Nanobody variants against a peptidylprolyl isomerase

A tryptophan on a helix marks the binding site of this peptidylprolyl isomerase, with tyrosines and phenylalanines around it on strands and loops. We followed a ranked series of nanobody variants against this site, each built on the best design so far, called the working design. Every structure and binding outcome here was computed, not measured.

Target sequence: MSAPATTQIEILQEGSGARPNVGDLVTIHYTGTLENGKKFDSSRDRGKPFQCTIGVGQVIKGWDTAIPQLTVGSRSKLTIPGHEAYGPRGFPGLIPPNATLIFDVELLGVN

Starting nanobody: QVQLVETGGGLVQPGGSLRLSCTASGFPLSNYAMNWVRQAPGKGLEWLSGIFKLPQIEWYADSVKGRFTISRDNAKNTLYLQMNSLQPDDTAVYFCAKSPYAQLFGSGNDSGFDYWGQGTQVTVSS

Structure prediction before any mutation:
Amino acid sequence: MSAPATTQIEILQEGSGARPNVGDLVTIHYTGTLENGKKFDSSRDRGKPFQCTIGVGQVIKGWDTAIPQLTVGSRSKLTIPGHEAYGPRGFPGLIPPNATLIFDVELLGVN
Amino acid sequence: QVQLVETGGGLVQPGGSLRLSCTASGFPLSNYAMNWVRQAPGKGLEWLSGIFKLPQIEWYADSVKGRFTISRDNAKNTLYLQMNSLQPDDTAVYFCAKSPYAQLFGSGNDSGFDYWGQGTQVTVSS
């Protein structure tokens, strides 16, 4: 399967809350996998939601573009091409060069 | 104004330990990939370790894996490097460095770090 040109969003469950603005603090549970299904990271394994300021380069580009499109309470699947993730470098031993990443994302809160 | 200030270097005997600190100002260090890099006398820069926000992991060069531990204290805006089992070839100036992006860390000839500290000298000598 060829990588998508840009991050793709599949809404699994719509939320009823607000959408984040650029610069908002978001609270998220996520599980990230490679295309072959191998998990490389999960906030659920740590038992603690992940927080970041969205839209400002604190996280990969695919998150910065996709998360502001979600509503609080939503569950979604993000398919992020390598150039919107970790690019040609990847994370040696964890994420291959130019890898497409799959994220299951639950947006828990904004601010 | 973005600043990184390393402290904690010094003279130590082989087999000894040191803990380096890097205090950041002008940005919350928890929001960026933060790294330790060293330069031994007459040598190039060697990336040692990074701590990343997404994925939320610590990563190590093979030369220091198992001996060095990177950590941070977000309340103090401070990055740490615990160095154990030090040997003479660990003698170097140690720098902390900030990545502008979560997906970059400084290895090889890539200039992926936008801010550096002044460095702190570590000397391991019998």

Numbering runs sequentially along each chain, without an antibody scheme. In the starting model, the binder's second binding loop, CDR2, supplied much of the interface. Its L54 lay against that tryptophan, target W63, as well as target Y30 and V59, while binder F52, P55 and I57 gathered around target F91. CDR1 touched target Q58, and CDR3 reached target V59, Y86 and R89.

1. For the variant with P to L at position 55, Q to Y at 103 and F to D at 105, binding was expected to be far weaker than the starting design's. Binder P55 had rested on target D41, Y86 and F91, binder Q103 had met target Y86, and binder F105 had made a backbone hydrogen bond to target R89. No reliable pose emerged, and no single mutation could be blamed.

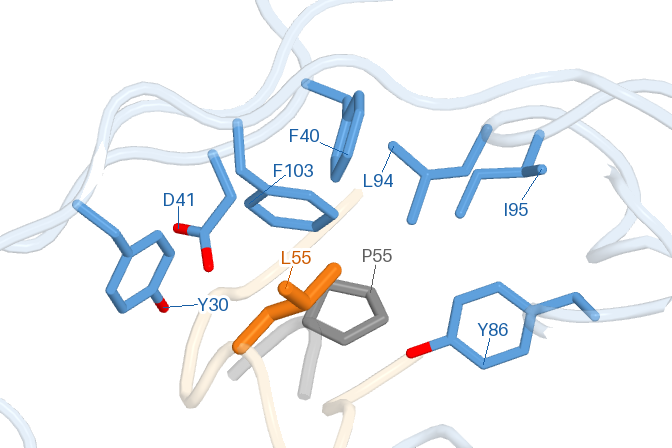
P to L at position 55, with the old side chain gray, the new one orange and target residues, including F40, D41 and Y86, blue. The close-ups each come from a single predicted structure, whose polar contacts are dashed; a bond that most other predictions lack is treated as absent in the text.

2. The binder bearing P to L at position 55 and P to I at 100 was predicted to underperform the working design by a wide margin. Binder P100, in CDR3, had only grazed target G57. Replacing prolines can alter loop shape, but the variant could not be placed with confidence, so the cause stayed open.

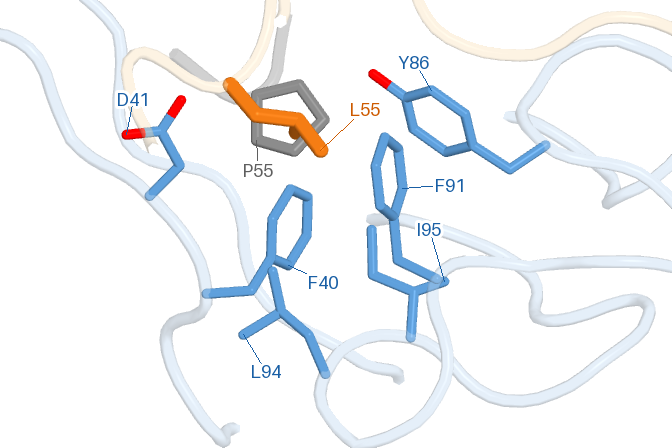
P to L at position 55, overlaid on the earlier pose beside target F40, D41, Y86 and F91.

3. In our computational screen, P to F at position 55 with Q to Y at 103 was predicted to weaken binding greatly. Both original residues had leaned on target Y86. Two new rings may have crowded that tyrosine, though there was no dependable model to confirm it.

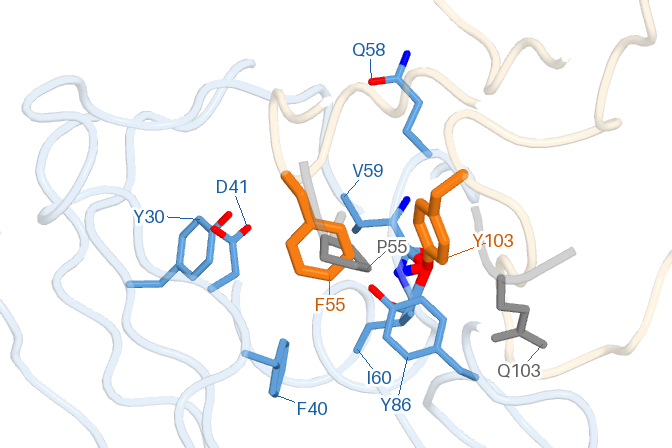
P to F at position 55 and Q to Y at 103, with target Y30, D41, V59 and Y86.

4. The variant with W to Y at position 59 and G to D at 112 showed poorer predicted binding. Binder W59 had covered target G93 and L94, while binder G112 had no consistent partner. A smaller ring might cover that loop less well, but the new pose was uncertain and either mutation could have mattered.

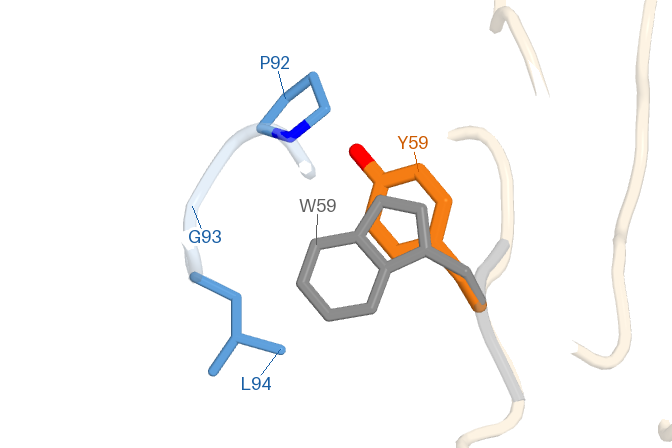
W to Y at position 59, overlaid on the earlier pose beside target P92, G93 and L94.

5. With W to I at position 59 and L to W at 104, predicted affinity fell relative to the working design. The binder gave up the broad ring facing target G93 and L94, and added bulk where its L104 had merely brushed target R89. No trustworthy pose resulted, and the starting design remained the working design.

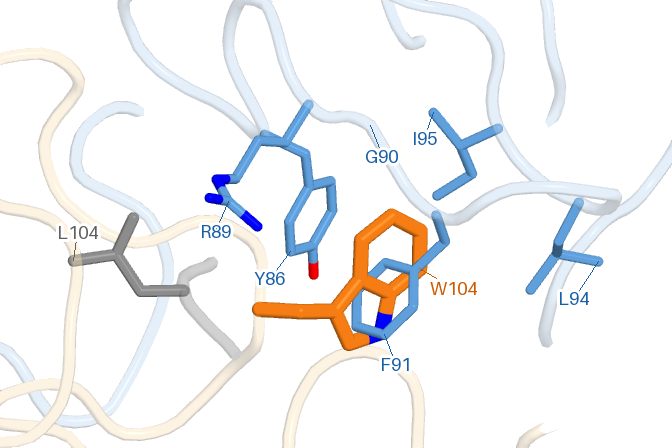
L to W at position 104, overlaid on the earlier pose beside target Y86, R89 and F91.

6. For P to L at position 55, P to I at 100 and F to D at 105, binding was expected to be stronger than the working design's. The pose shifted, and binder L55 kept proline's partners while adding target F40, a good hydrophobic match. Binder Y32, W47 and K53 gained target G57, R89 and Q58 respectively, although hydrogen bonds to target Q51, Y86 and D41 disappeared. Neither I100 nor D105 of the binder held a steady contact. Yet D105 alone separated this from variant 2, so it mattered in this combination, perhaps through loop shape. All three mutations were carried forward.

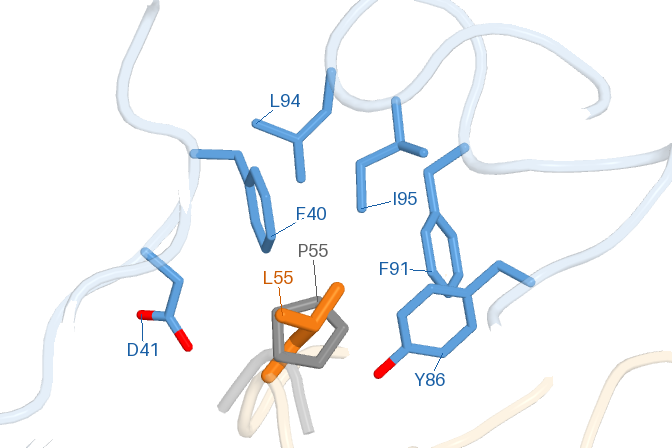
P to L at position 55, with target F40, D41, Y86 and F91.

7. The binder bearing N to R at position 31 was predicted to fall far short of the working design. This CDR1 asparagine had sat against target Q58. A long, charged arginine may have fitted poorly there, but the model settled on no clear placement.

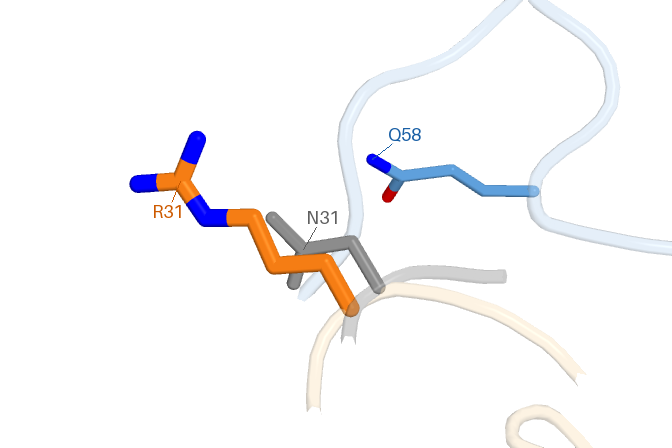
N to R at position 31, with target Q58.

8. In the screen, W to Y at position 59, G to W at 108 and N to R at 109 were together predicted to weaken binding sharply. Binder W59 had spanned target F91, P92 and L94, whereas binder G108 had skimmed target K61 and binder N109 had no regular contact. The pose became unreliable. As in variant 4, losing tryptophan was a plausible cause, but it was not tested alone.

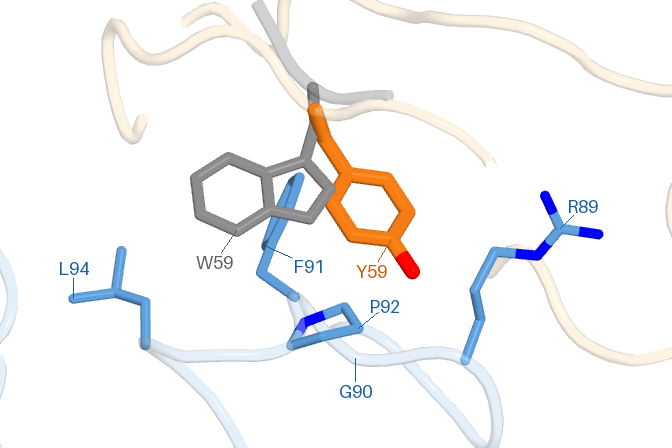
W to Y at position 59, with target F91, P92 and L94.

9. The variant with A to W at position 102 and N to S at 109 showed much poorer computed binding. Neither CDR3 residue had consistently touched the target in the working design, and the variant had no convincing pose, so contacts did not explain the loss.

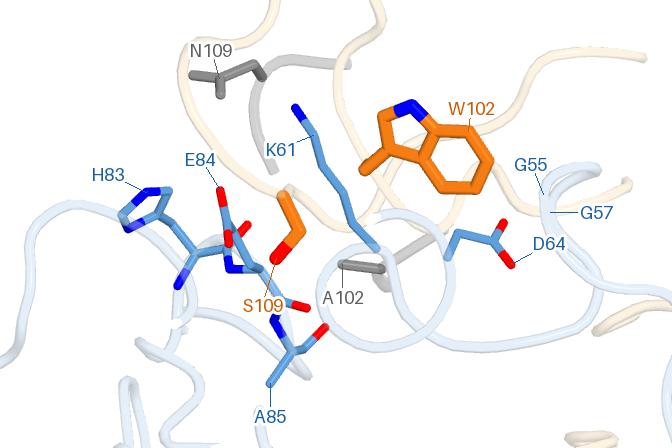
A to W at position 102 and N to S at 109, overlaid on the earlier pose near target G57, K61 and H83.

10. For F to L at position 52, predicted affinity dropped steeply. Binder F52 had pressed against target F91, and with leucine the complex could no longer be modelled confidently. Since leucine is also hydrophobic, this lone mutation suggested that the ring's size or flat shape mattered.

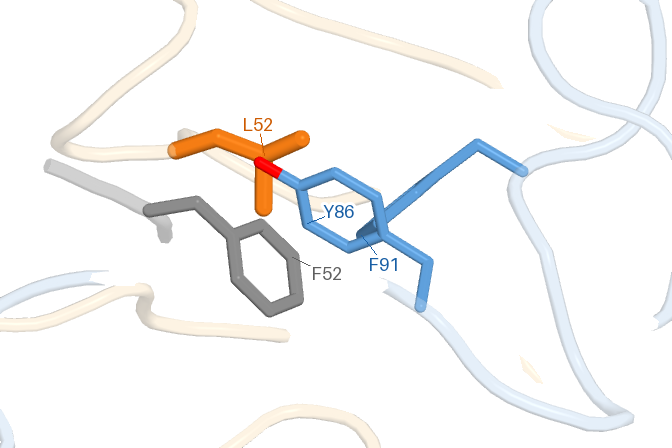
F to L at position 52, with target Y86 and F91.

11. For K to L at position 53 and Y to W at 101, binding was expected to be stronger than the working design's. Binder L53 kept target F50 and Q58 but left C52, putting an uncharged side chain beside an aromatic ring. Binder W101 retained tyrosine's contacts with target G57, I60, K61 and D64, including the hydrogen bond to D64, and added a backbone-to-backbone hydrogen bond with G57. Binder A102 gained target Y86, while binder N31 lost target Q58. Both mutations were kept, with their shares of the gain unresolved.

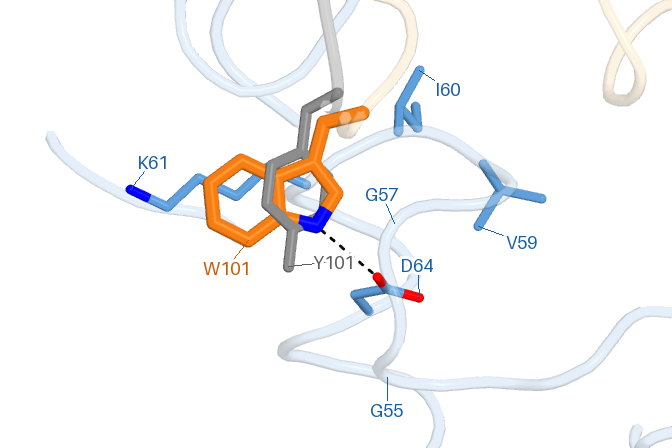
Y to W at position 101, with target G57, I60, K61 and D64.

12. The binder bearing L to T at position 53 and W to Q at 101 greatly underperformed the working design in the predictions. Smaller polar residues replaced those that had covered target F50 and Q58 and the patch around target I60 and K61. Less hydrophobic burial was one possible reason, though the new contacts could not be established.

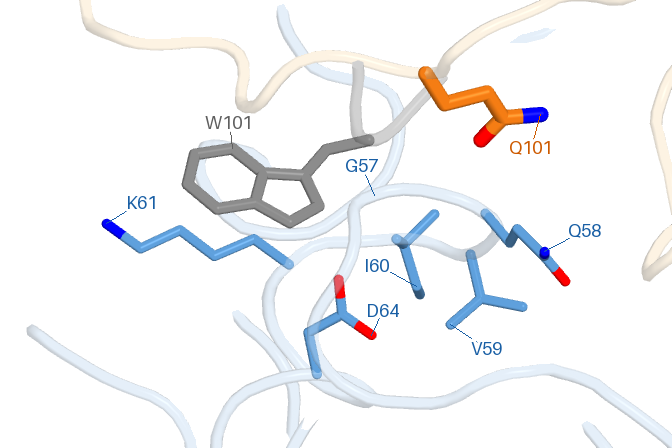
W to Q at position 101, with target G57, I60, K61 and D64.

13. In the screen, L to W at position 53 with I to F at 57 was predicted to weaken binding severely. Binder L53 had fitted against target F50 and Q58, and binder I57 against target F91. Either larger ring may have been too bulky, but no firm pose was available to show it.

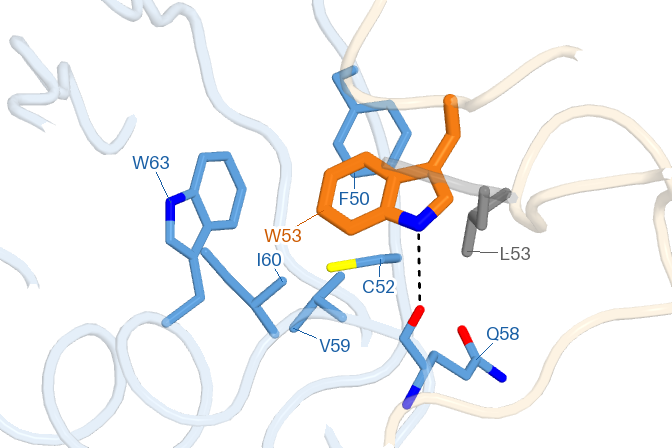
L to W at position 53, with target F50, C52 and Q58.

14. The variant with S to G at position 99 and W to Y at 101 showed better predicted binding. Binder S99 had lightly touched target G57, and glycine made no lasting contact. Binder residue 101 moved from the patch around target K61 to target A85, Y86, G87 and P88, hydrogen bonding to the backbone of target H83. Binder I100 gained target V59 and I60, and binder W59 bonded to the backbone of target P92, though binder A102 lost target Y86. Tyrosine had sat elsewhere before variant 11, so glycine's flexibility may have permitted the rearrangement. Both mutations were carried forward.

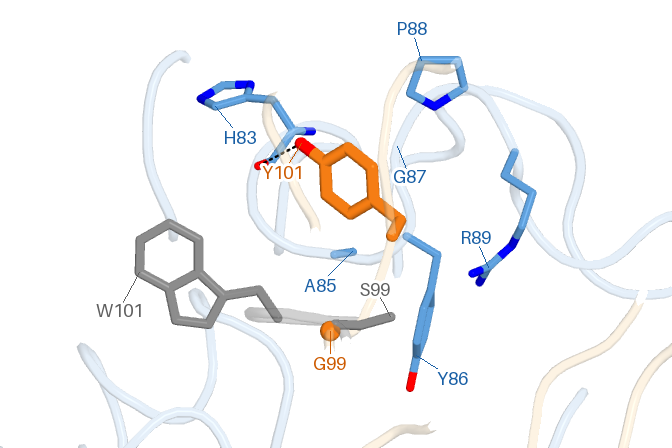
W to Y at position 101 and S to G at 99, with the old binder overlaid on the new pose beside target H83, Y86 and P88.

15. For W to F at position 59, predicted affinity fell far below the working design's. Phenylalanine still met target F91 and P92 but lost L94, and without tryptophan's ring NH it could not bond to the P92 backbone. Binder F52 and I100 also lost their links to target R89, and binder I57 left target F91. A new backbone hydrogen bond from binder L54 to target Y30 apparently did not compensate.

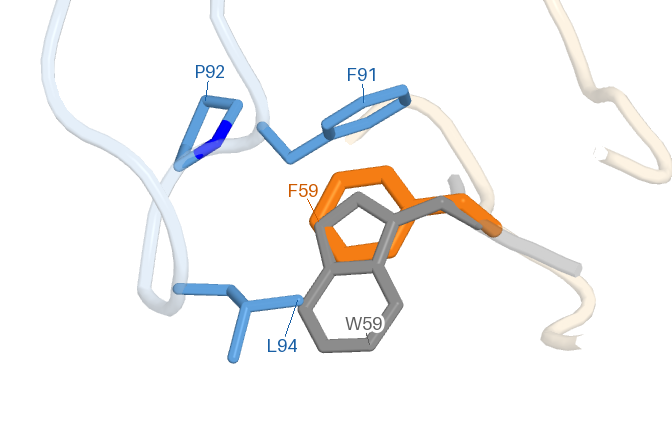
W to F at position 59, with target F91, P92 and L94.

16. For Y to G at position 101, binding was expected to be stronger than the working design's. Tyrosine's contacts with target H83 and A85 through P88 gave way to a hydrogen bond from glycine's backbone to target R89. Binder A102 regained target Y86, while binder W59 lost its packing against target P92 but kept the hydrogen bond. Backbone freedom may have been worth more here than a large ring. The mutation was kept.

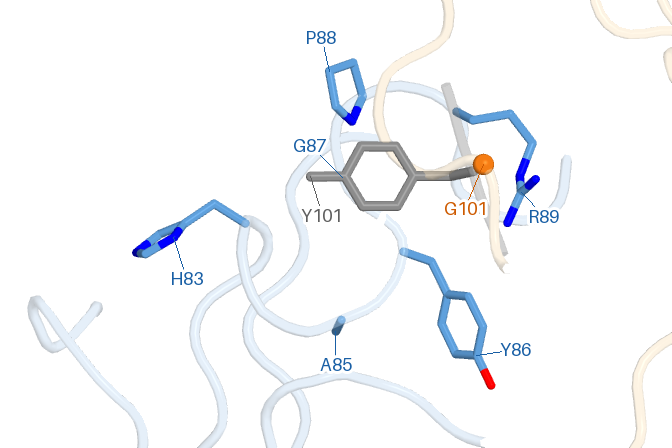
Y to G at position 101, with target H83, Y86, P88 and R89.

17. The binder bearing N to L at position 31 and F to L at 52 was predicted to perform far worse than the working design. Binder residue 31 only grazed target Q58 before and after. Binder L52 kept target F91 but traded R89 for Y86, binder I57 lost target F91, and binder W59 regained packing with target P92. Variant 10 made the missing ring the likelier cause, and neither mutation was kept.

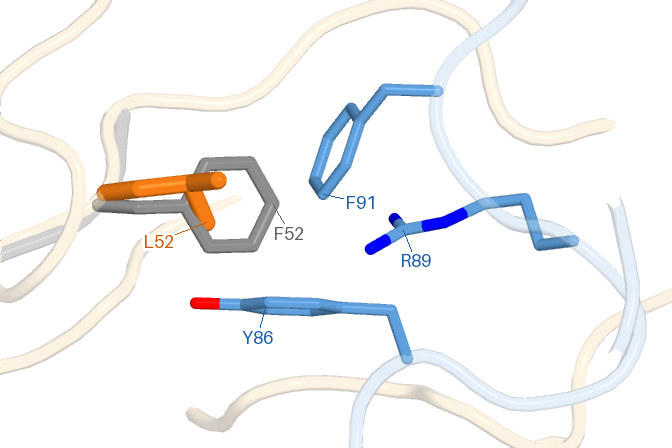
F to L at position 52, with target Y86, R89 and F91.

Variant 16 was the best overall, with predicted binding far better than the start's and a confidently modelled interface. It differed from the start by carrying L53, L55, G99, I100, G101 and D105.

Final nanobody: QVQLVETGGGLVQPGGSLRLSCTASGFPLSNYAMNWVRQAPGKGLEWLSGIFLLLQIEWYADSVKGRFTISRDNAKNTLYLQMNSLQPDDTAVYFCAKGIGAQLDGSGNDSGFDYWGQGTQVTVSS

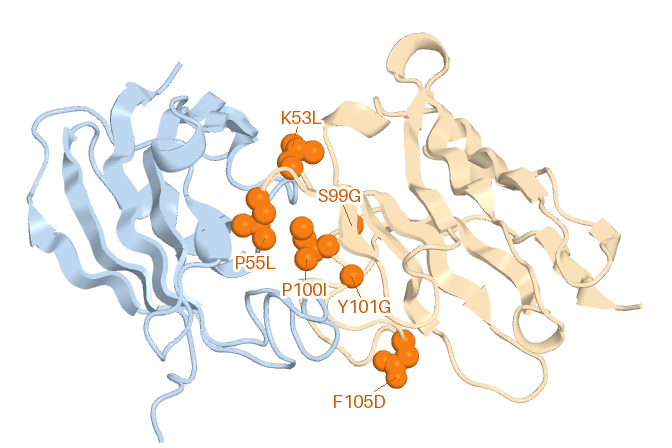
The whole final complex, with the target pale blue, the binder pale orange and side chains that differ from the start as orange spheres.

For this target, the predictions favored a hydrophobic CDR2 with medium-sized side chains at its center. Binder L53 lay on target F50, binder L54 reached target Y30, F50, V59, I60 and W63, and binder L55 met target F40, D41, Y86 and F91. Around target F91 they favored the binder's aromatic F52, branched I57 and tryptophan at 59, which offered both a broad ring and a hydrogen bond donor. Binder Q56, never varied, added a polar link to target R46.

In CDR3, they favored glycines at 99 and 101 flanking an isoleucine against target V59, I60 and Y86, with backbone hydrogen bonds to target R89 and a small alanine at 102. Aspartate at 105 helped alongside binder L55 and I100, for reasons the contacts did not reveal.

The clearest things to avoid, each tested alone, were leucine at binder position 52, phenylalanine at 59 and arginine at 31. Larger aromatics at 53, 55, 57 and 102 were also disfavored, though only in combination with other mutations.